The starting design is a 70-residue minibinder that lays its second and third helices, along with nearby loops, across a mostly helical patch of an archaeal glycerol-1-phosphate dehydrogenase. All structures and binding effects here are computed, not measured.

Target: MRGRGEEGYRVLIEALVSCGVAMSIAGSSRPCSGSEHLFSHALDVVAPRPALHGEQCGVGTIMMAKLHGLDWRGIRERLRVIGAPTTAEELGIEPRYVVEALVRARRIRPERYTILNEVELTEKEARELAEECGVI

Starting design: NDEDDDNKPAKYSAEQIRFMAAQMRRAFRGLAEIEGPKLKAKGRRLIDKSMAEIKKEMNKKEYNFYLSLL

In silico complex, binder last:
Amino acid sequence: MRGRGEEGYRVLIEALVSCGVAMSIAGSSRPCSGSEHLFSHALDVVAPRPALHGEQCGVGTIMMAKLHGLDWRGIRERLRVIGAPTTAEELGIEPRYVVEALVRARRIRPERYTILNEVELTEKEARELAEECGVI
Amino acid sequence: NDEDDDNKPAKYSAEQIRFMAAQMRRAFRGLAEIEGPKLKAKGRRLIDKSMAEIKKEMNKKEYNFYLSLL
């Protein structure tokens, strides 16, 4: 039975991840366009046991920041400092689902244009991105 | 030139600072809902770490504005 205390902790984590992302993209006039949320929703579809949305967005943001040419290493470090997951293993999600989610993310909300529409990651490119970011 | 916090260039827009403050207030509300001393203490440590990172990144004017919104 899920207690109310677990829900409070989930809200706290999601808020801190959102704050950390905003802090790390400072100086950019361009938002991440929600691509990290599309990644998280794609994980909800493909993974048998998805993690919390905020945790999946944090991991997604590391990779989306790299695609945007932002300080993805700084984002990863800030998430690690606060104890948020930064890897597929820490999410409890197998690497293949992270890769599949990256490939499928642009199709989750086809009316939304993001960096994922510009790069159109192949499976190989998605795997390389996830590996380079240390997500897998 | 000045070498204090007033010389440190602004890194965040007012809108970004408002967003970060709103998320921190949301985190405070989440903390208030956590039951049990062990999990609540963990949540406090996470908030403290996030606040320390924000203070490190902002100049004095930015941080004072941020604090005023909490």

The middle of the interface is largely nonpolar, with the binder covering target Y9, L12, L16, C19, M23 and I82. Around it, binder R26, E33 and E57 form salt bridges with target E14, R4 and R78, respectively. Substitutions are always in the binder, and each candidate is built from and compared with the reference, the best design so far.

## Candidate 1: Y12S

Binder Y12, in a loop, rests on target M23 and A26 and hydrogen-bonds to the M23 backbone. The Y12S form is predicted to perform far worse than the starting design, which remains the reference. No reliable pose emerges. Serine is probably too small to cover the surface under the ring.

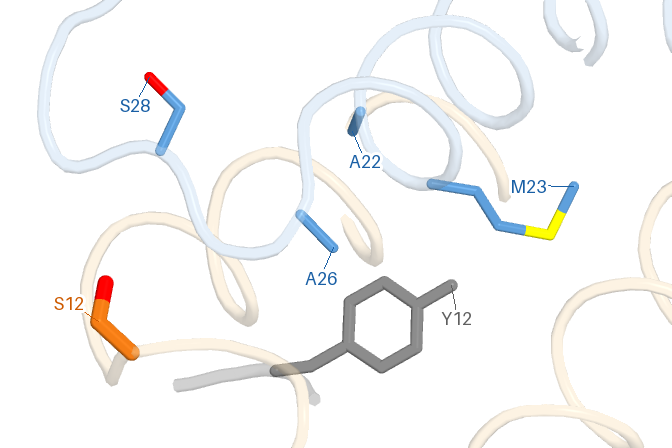
Y12S overlaid on the earlier pose near target M23 and A26, with the old side chain gray, the new one orange and target residues blue. Each close-up shows one of several predicted models, with close polar atoms joined by dashes; the discussion ignores those that don't recur across predictions.

## Candidate 2: Q16E/F19Y/A27K

On helix 2, binder Q16 grazes target A22 and the I25–S28 loop, F19 lies against target S18 and A22, and A27 against target L12 and L16. The predicted outcome is a steep decline in binding, and the set is dropped. The pose is uncertain. A lysine among leucines is a plausible cause, but the three effects cannot be separated.

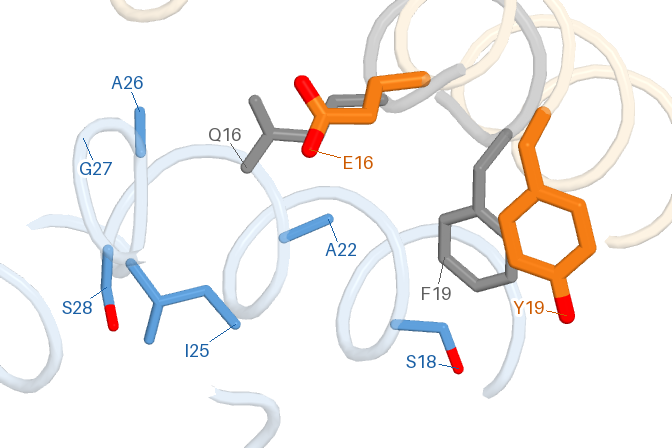
F19Y and Q16E overlaid on the earlier pose near target S18, A22 and I25–S28.

## Candidate 3: S50M

Binder S50, on helix 3, only brushes target L16 and I82. Given S50M, the model expects improved binding, and this becomes the reference. Methionine settles against target L16, C19, G20 and I82, probably filling a nonpolar hollow that serine leaves open.

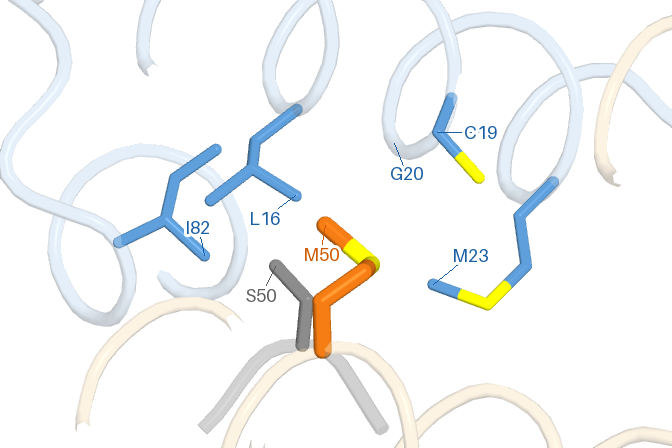
S50M among target L16, C19, G20, M23 and I82.

## Candidate 4: E35D

Binder E35, in a loop, makes glancing contact with target R4 and G5. With E35D, the binder is predicted to be about as tight a partner as before, so the reference stands. Aspartate is just as marginal. Elsewhere, binder Q16 gains a hydrogen bond to the target I25 backbone and binder Y12 leaves target A26, with no evident net effect.

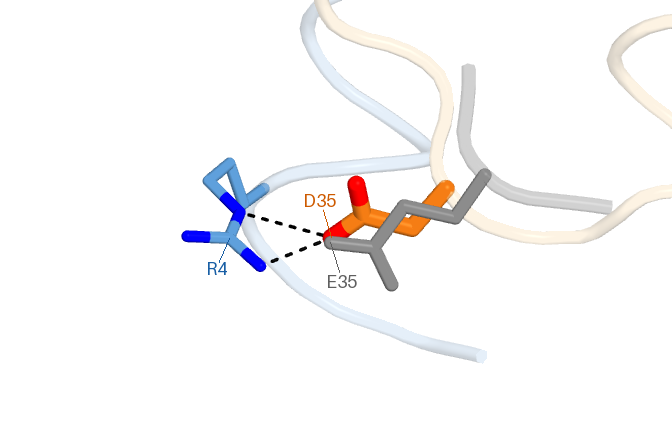
E35D beside target R4.

## Candidate 5: E33K

Binder E33, on helix 2, forms a salt bridge with target R4. With E33K, predicted affinity stays put, and E33 is retained. Lysine merely skims target R4, G5 and G8. Tolerance of a charge reversal suggests that this peripheral bridge is worth little.

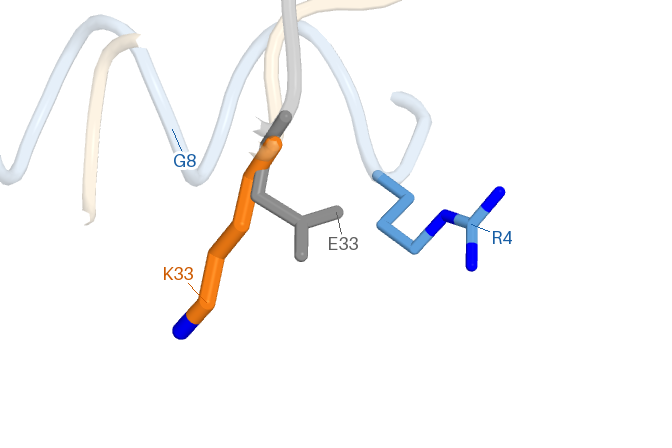
E33K near target R4 and G8.

## Candidate 6: E35N

E35N removes the charge from the binder residue that grazes target R4 and G5. This form is predicted to perform on a par with the reference and is not kept. Asparagine makes no lasting contact, so the position appears to contribute little.

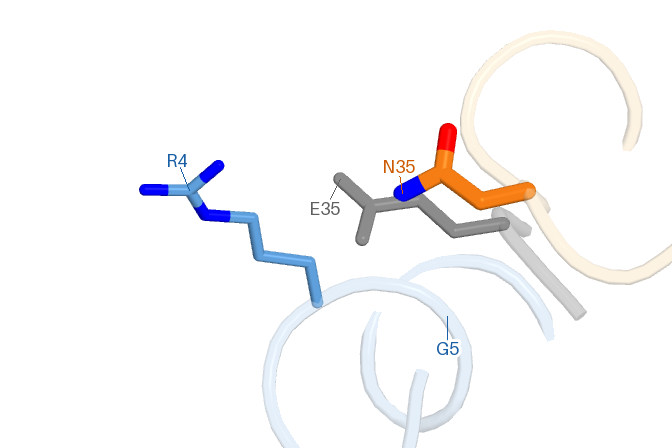
E35N near target R4 and G5.

## Candidate 7: Y12F

Y12F removes the hydroxyl from the binder ring that covers target M23 and A26. The computed outcome is essentially no change in binding, and the reference stays. Phenylalanine loses the hydrogen bond to the target M23 backbone but still covers both residues, suggesting that the ring matters more than the bond.

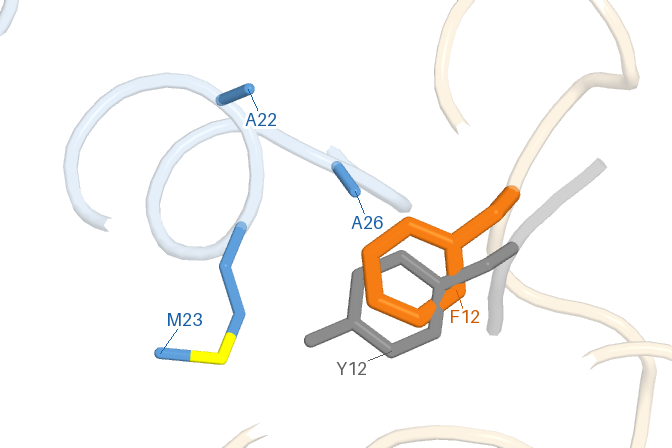
Y12F beside target A22, M23 and A26.

## Candidate 8: Q23M

Binder Q23, on helix 2, sits against target S18 and C19. Given Q23M, the model expects roughly unaltered binding, so glutamine stays. Methionine also reaches target A15, while binder R26 loses its salt bridge to target E14. The gain and loss may cancel.

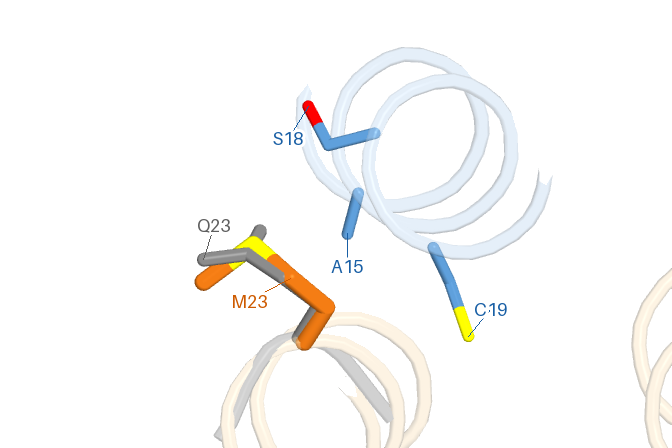
Q23M against target A15, S18 and C19.

## Candidate 9: L46I

Binder L46, on helix 3, contacts target Y9, L12 and I82. L46I is predicted to leave the binder a similarly tight partner and is not adopted. Isoleucine trades target L12 for I13 and L16, while binder I47 loses target L16. The nonpolar contact seems to be redistributed without improving.

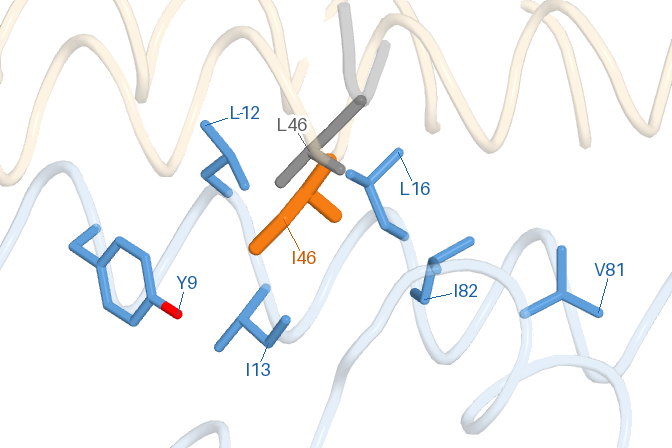
L46I among target Y9, L12, I13, L16 and I82.

## Candidate 10: L46M

L46M puts an unbranched side chain in place of the same binder leucine, between target Y9, L12 and I82. Predicted affinity increases greatly, making this the reference. Methionine touches target Y9, L16 and A84. Binder Q23 also gains target A15, while binder K42 leaves target Y9. A longer, more flexible chain may fit better than either branched residue, though the contacts alone do not explain so large a gain.

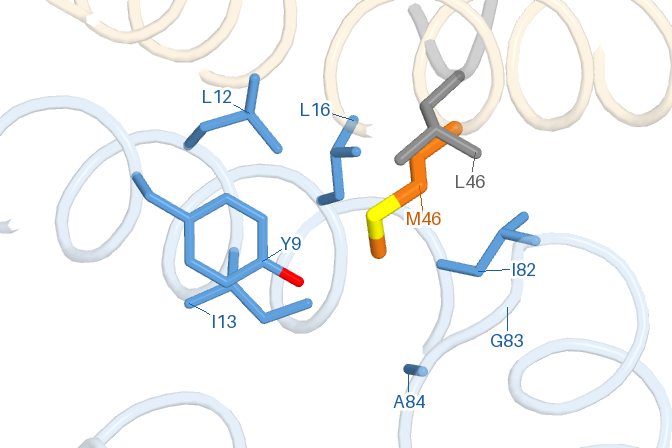
L46M among target Y9, L12, L16, I82 and A84.

## Candidate 11: Y12K

Y12K replaces the binder ring over target M23 and A26 with a charged chain. This form is predicted to perform far worse than the reference and is discarded. Lysine keeps its contact with target M23, including a backbone hydrogen bond, but loses A26. Together with serine and phenylalanine, it points to a need for a broad aromatic surface here.

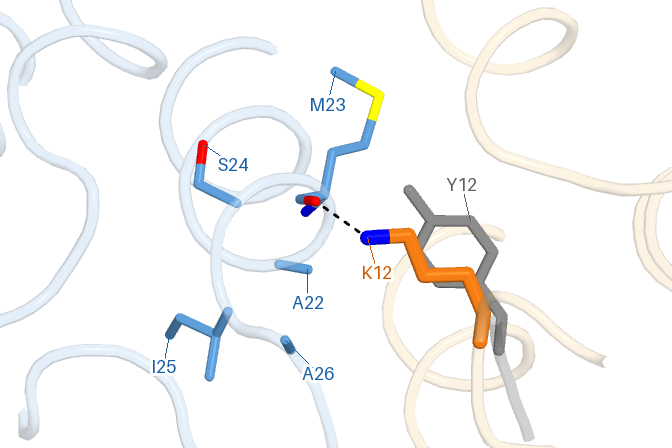
Y12K beside target A22–A26.

## Candidate 12: Y12F/R44Q/K49R

Binder Y12 contacts target M23 and A26. On helix 3, R44 has no persistent partner and K49 leans on target I82. The predicted outcome is an improvement in binding, and all three substitutions enter the reference.

Binder F12 now touches only target M23, Q44 stays clear of the target, and R49 spans target V81 and I82. Binder Q16 also gains a hydrogen bond to the target A22 backbone. Y12F alone was neutral on an earlier reference, and arginine's wider reach may help, but no single substitution can be credited.

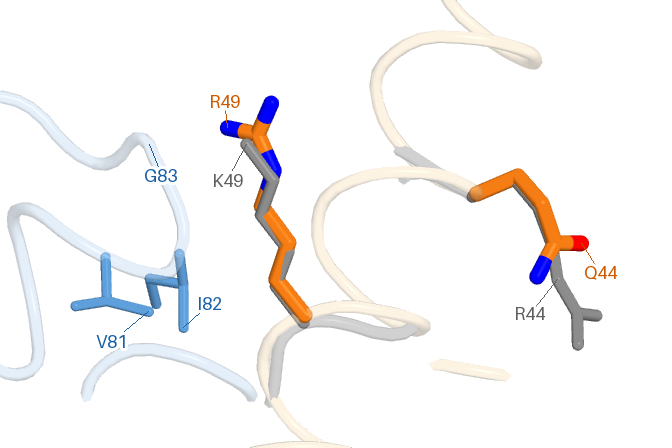
K49R and R44Q, shown with target V81, I82 and G83.

## Candidate 13: F19L

Binder F19 now covers target S18, A22, G27 and S28. Given F19L, the model expects diminished binding, so phenylalanine stays. Leucine retains only target A22, and binder Q23 loses target A15. New contacts from binder K42 and M46 to target Y9 and I13, respectively, do not make up for it. This patch of small residues probably suits a large, flat ring.

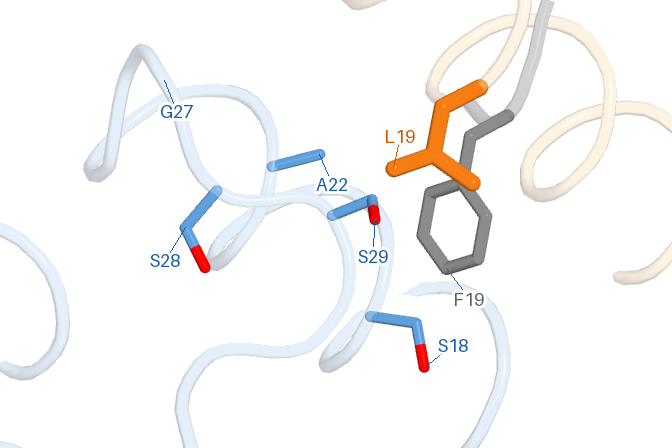
F19L near target S18, A22, G27 and S28.

## Candidate 14: E33F

In the current reference, binder E33 only skims target G5 and G8. E33F is predicted to make the binder a looser partner and is rejected. The ring makes only slight contact with target R4, G5 and G8, and binder Q16 loses its bond to target A22. That distant loss may matter, but the local contacts do not explain the decline.

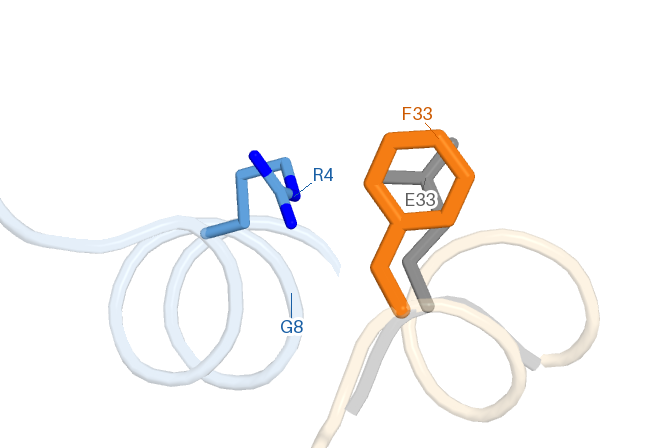
E33F near target R4 and G8.

## Candidate 15: E33H

E33H places a smaller, polar ring at the same binder position, near target G5 and G8. Predicted affinity holds about level, and the reference is unchanged. Histidine brushes target R4, G5 and G8, apparently adding little, and binder M46 loses target A84 at no clear cost.

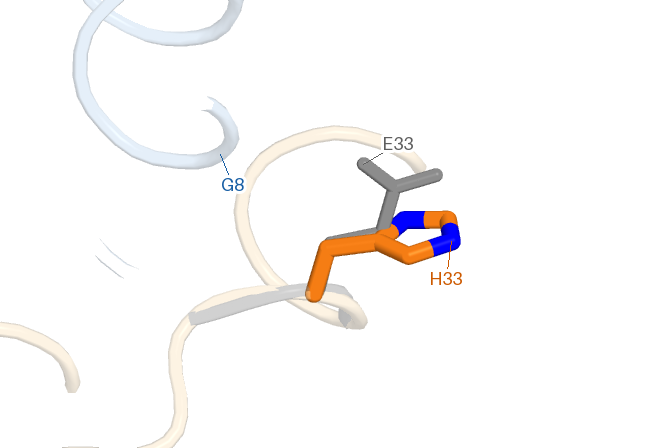
E33H near target G8.

## Candidate 16: M50Q/E53K/E57F

Binder M50 contacts target L16, C19, G20, M23 and I82. Further along helix 3, E53 and E57 both touch target M23 and form salt bridges with target R78. The triple form is predicted to perform far worse than the reference and is dropped.

Glutamine hydrogen-bonds to the target L16 backbone but gives up C19, G20 and M23. Both salt bridges vanish, binder K53 puts a positive charge beside target R78, and binder Q16 loses its bond to target A22. Poorer nonpolar filling and lost charge pairing are both plausible causes, but their shares are unknown.

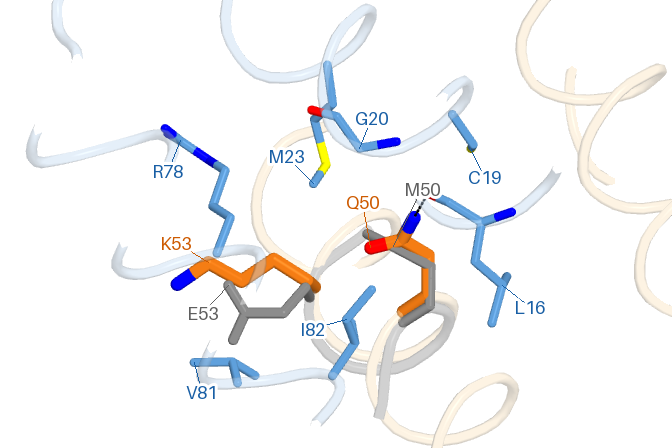
M50Q and E53K near target L16, C19, M23, R78 and I82.

## Candidate 17: Q16M

Binder Q16 hydrogen-bonds to the target A22 backbone. The computed outcome of Q16M is a decline in binding, so glutamine stays. Methionine still touches target A22, and binder K11 and F12 gain target A26, but the hydrogen bond is gone. The exposed backbone probably favors a polar partner.

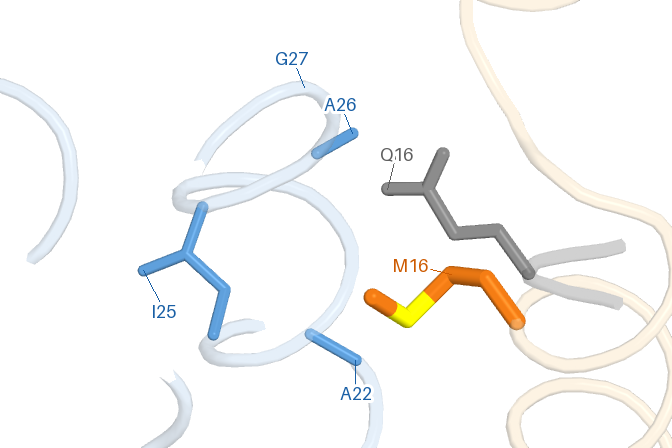
Q16M near target A22, I25, A26 and G27.

## Candidate 18: E33M

E33M gives the binder a flexible nonpolar chain where glutamate grazes target G5 and G8. The model expects essentially unaltered binding, and the reference stands. Methionine lies against target R4, E7 and G8, while binder E53 gains contact with target R78 and binder M46 loses target A84. Extra contact at this edge seems to bring little benefit.

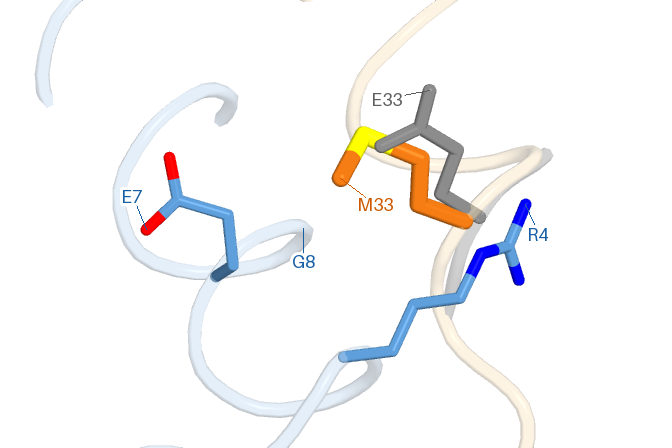
E33M against target R4, E7 and G8.

## What the target wants

The best design is candidate 12, which carries Y12F/R44Q/L46M/K49R/S50M. It has a confidently modelled interface and is predicted to bind far better than the start.

Final design: NDEDDDNKPAKFSAEQIRFMAAQMRRAFRGLAEIEGPKLKAKGQRMIDRMMAEIKKEMNKKEYNFYLSLL

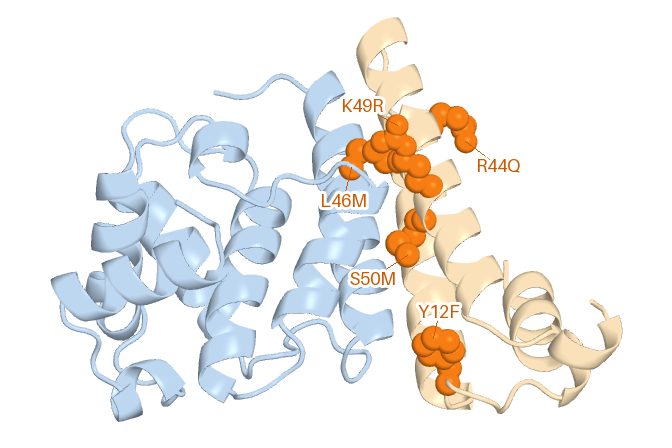
The whole final complex, with the target pale blue, the binder pale orange and side chains that differ from the start as orange spheres.

The predictions favor long, flexible nonpolar side chains on helix 3, with methionine at binder 46 and 50 covering the surface around target Y9, L16, C19 and I82. They also favor aromatic rings at binder 12, over target M23, and at binder 19, over target A22 and the adjoining loop. At binder 16, they favor glutamine, which can hydrogen-bond to the target backbone.

Binder R49 against target V81 and I82, and E53 and E57 paired with target R78, belong to the favored design, though they were varied only in combinations. Binder 23 tolerates methionine, and the edge positions 33 and 35 offer no predicted gain among the residues tried.

The predictions argue against serine or lysine at binder 12, leucine at 19, methionine at 16 and phenylalanine at 33. Less specifically, they discourage combinations that put charged or polar groups into the nonpolar center or remove the acids facing target R78.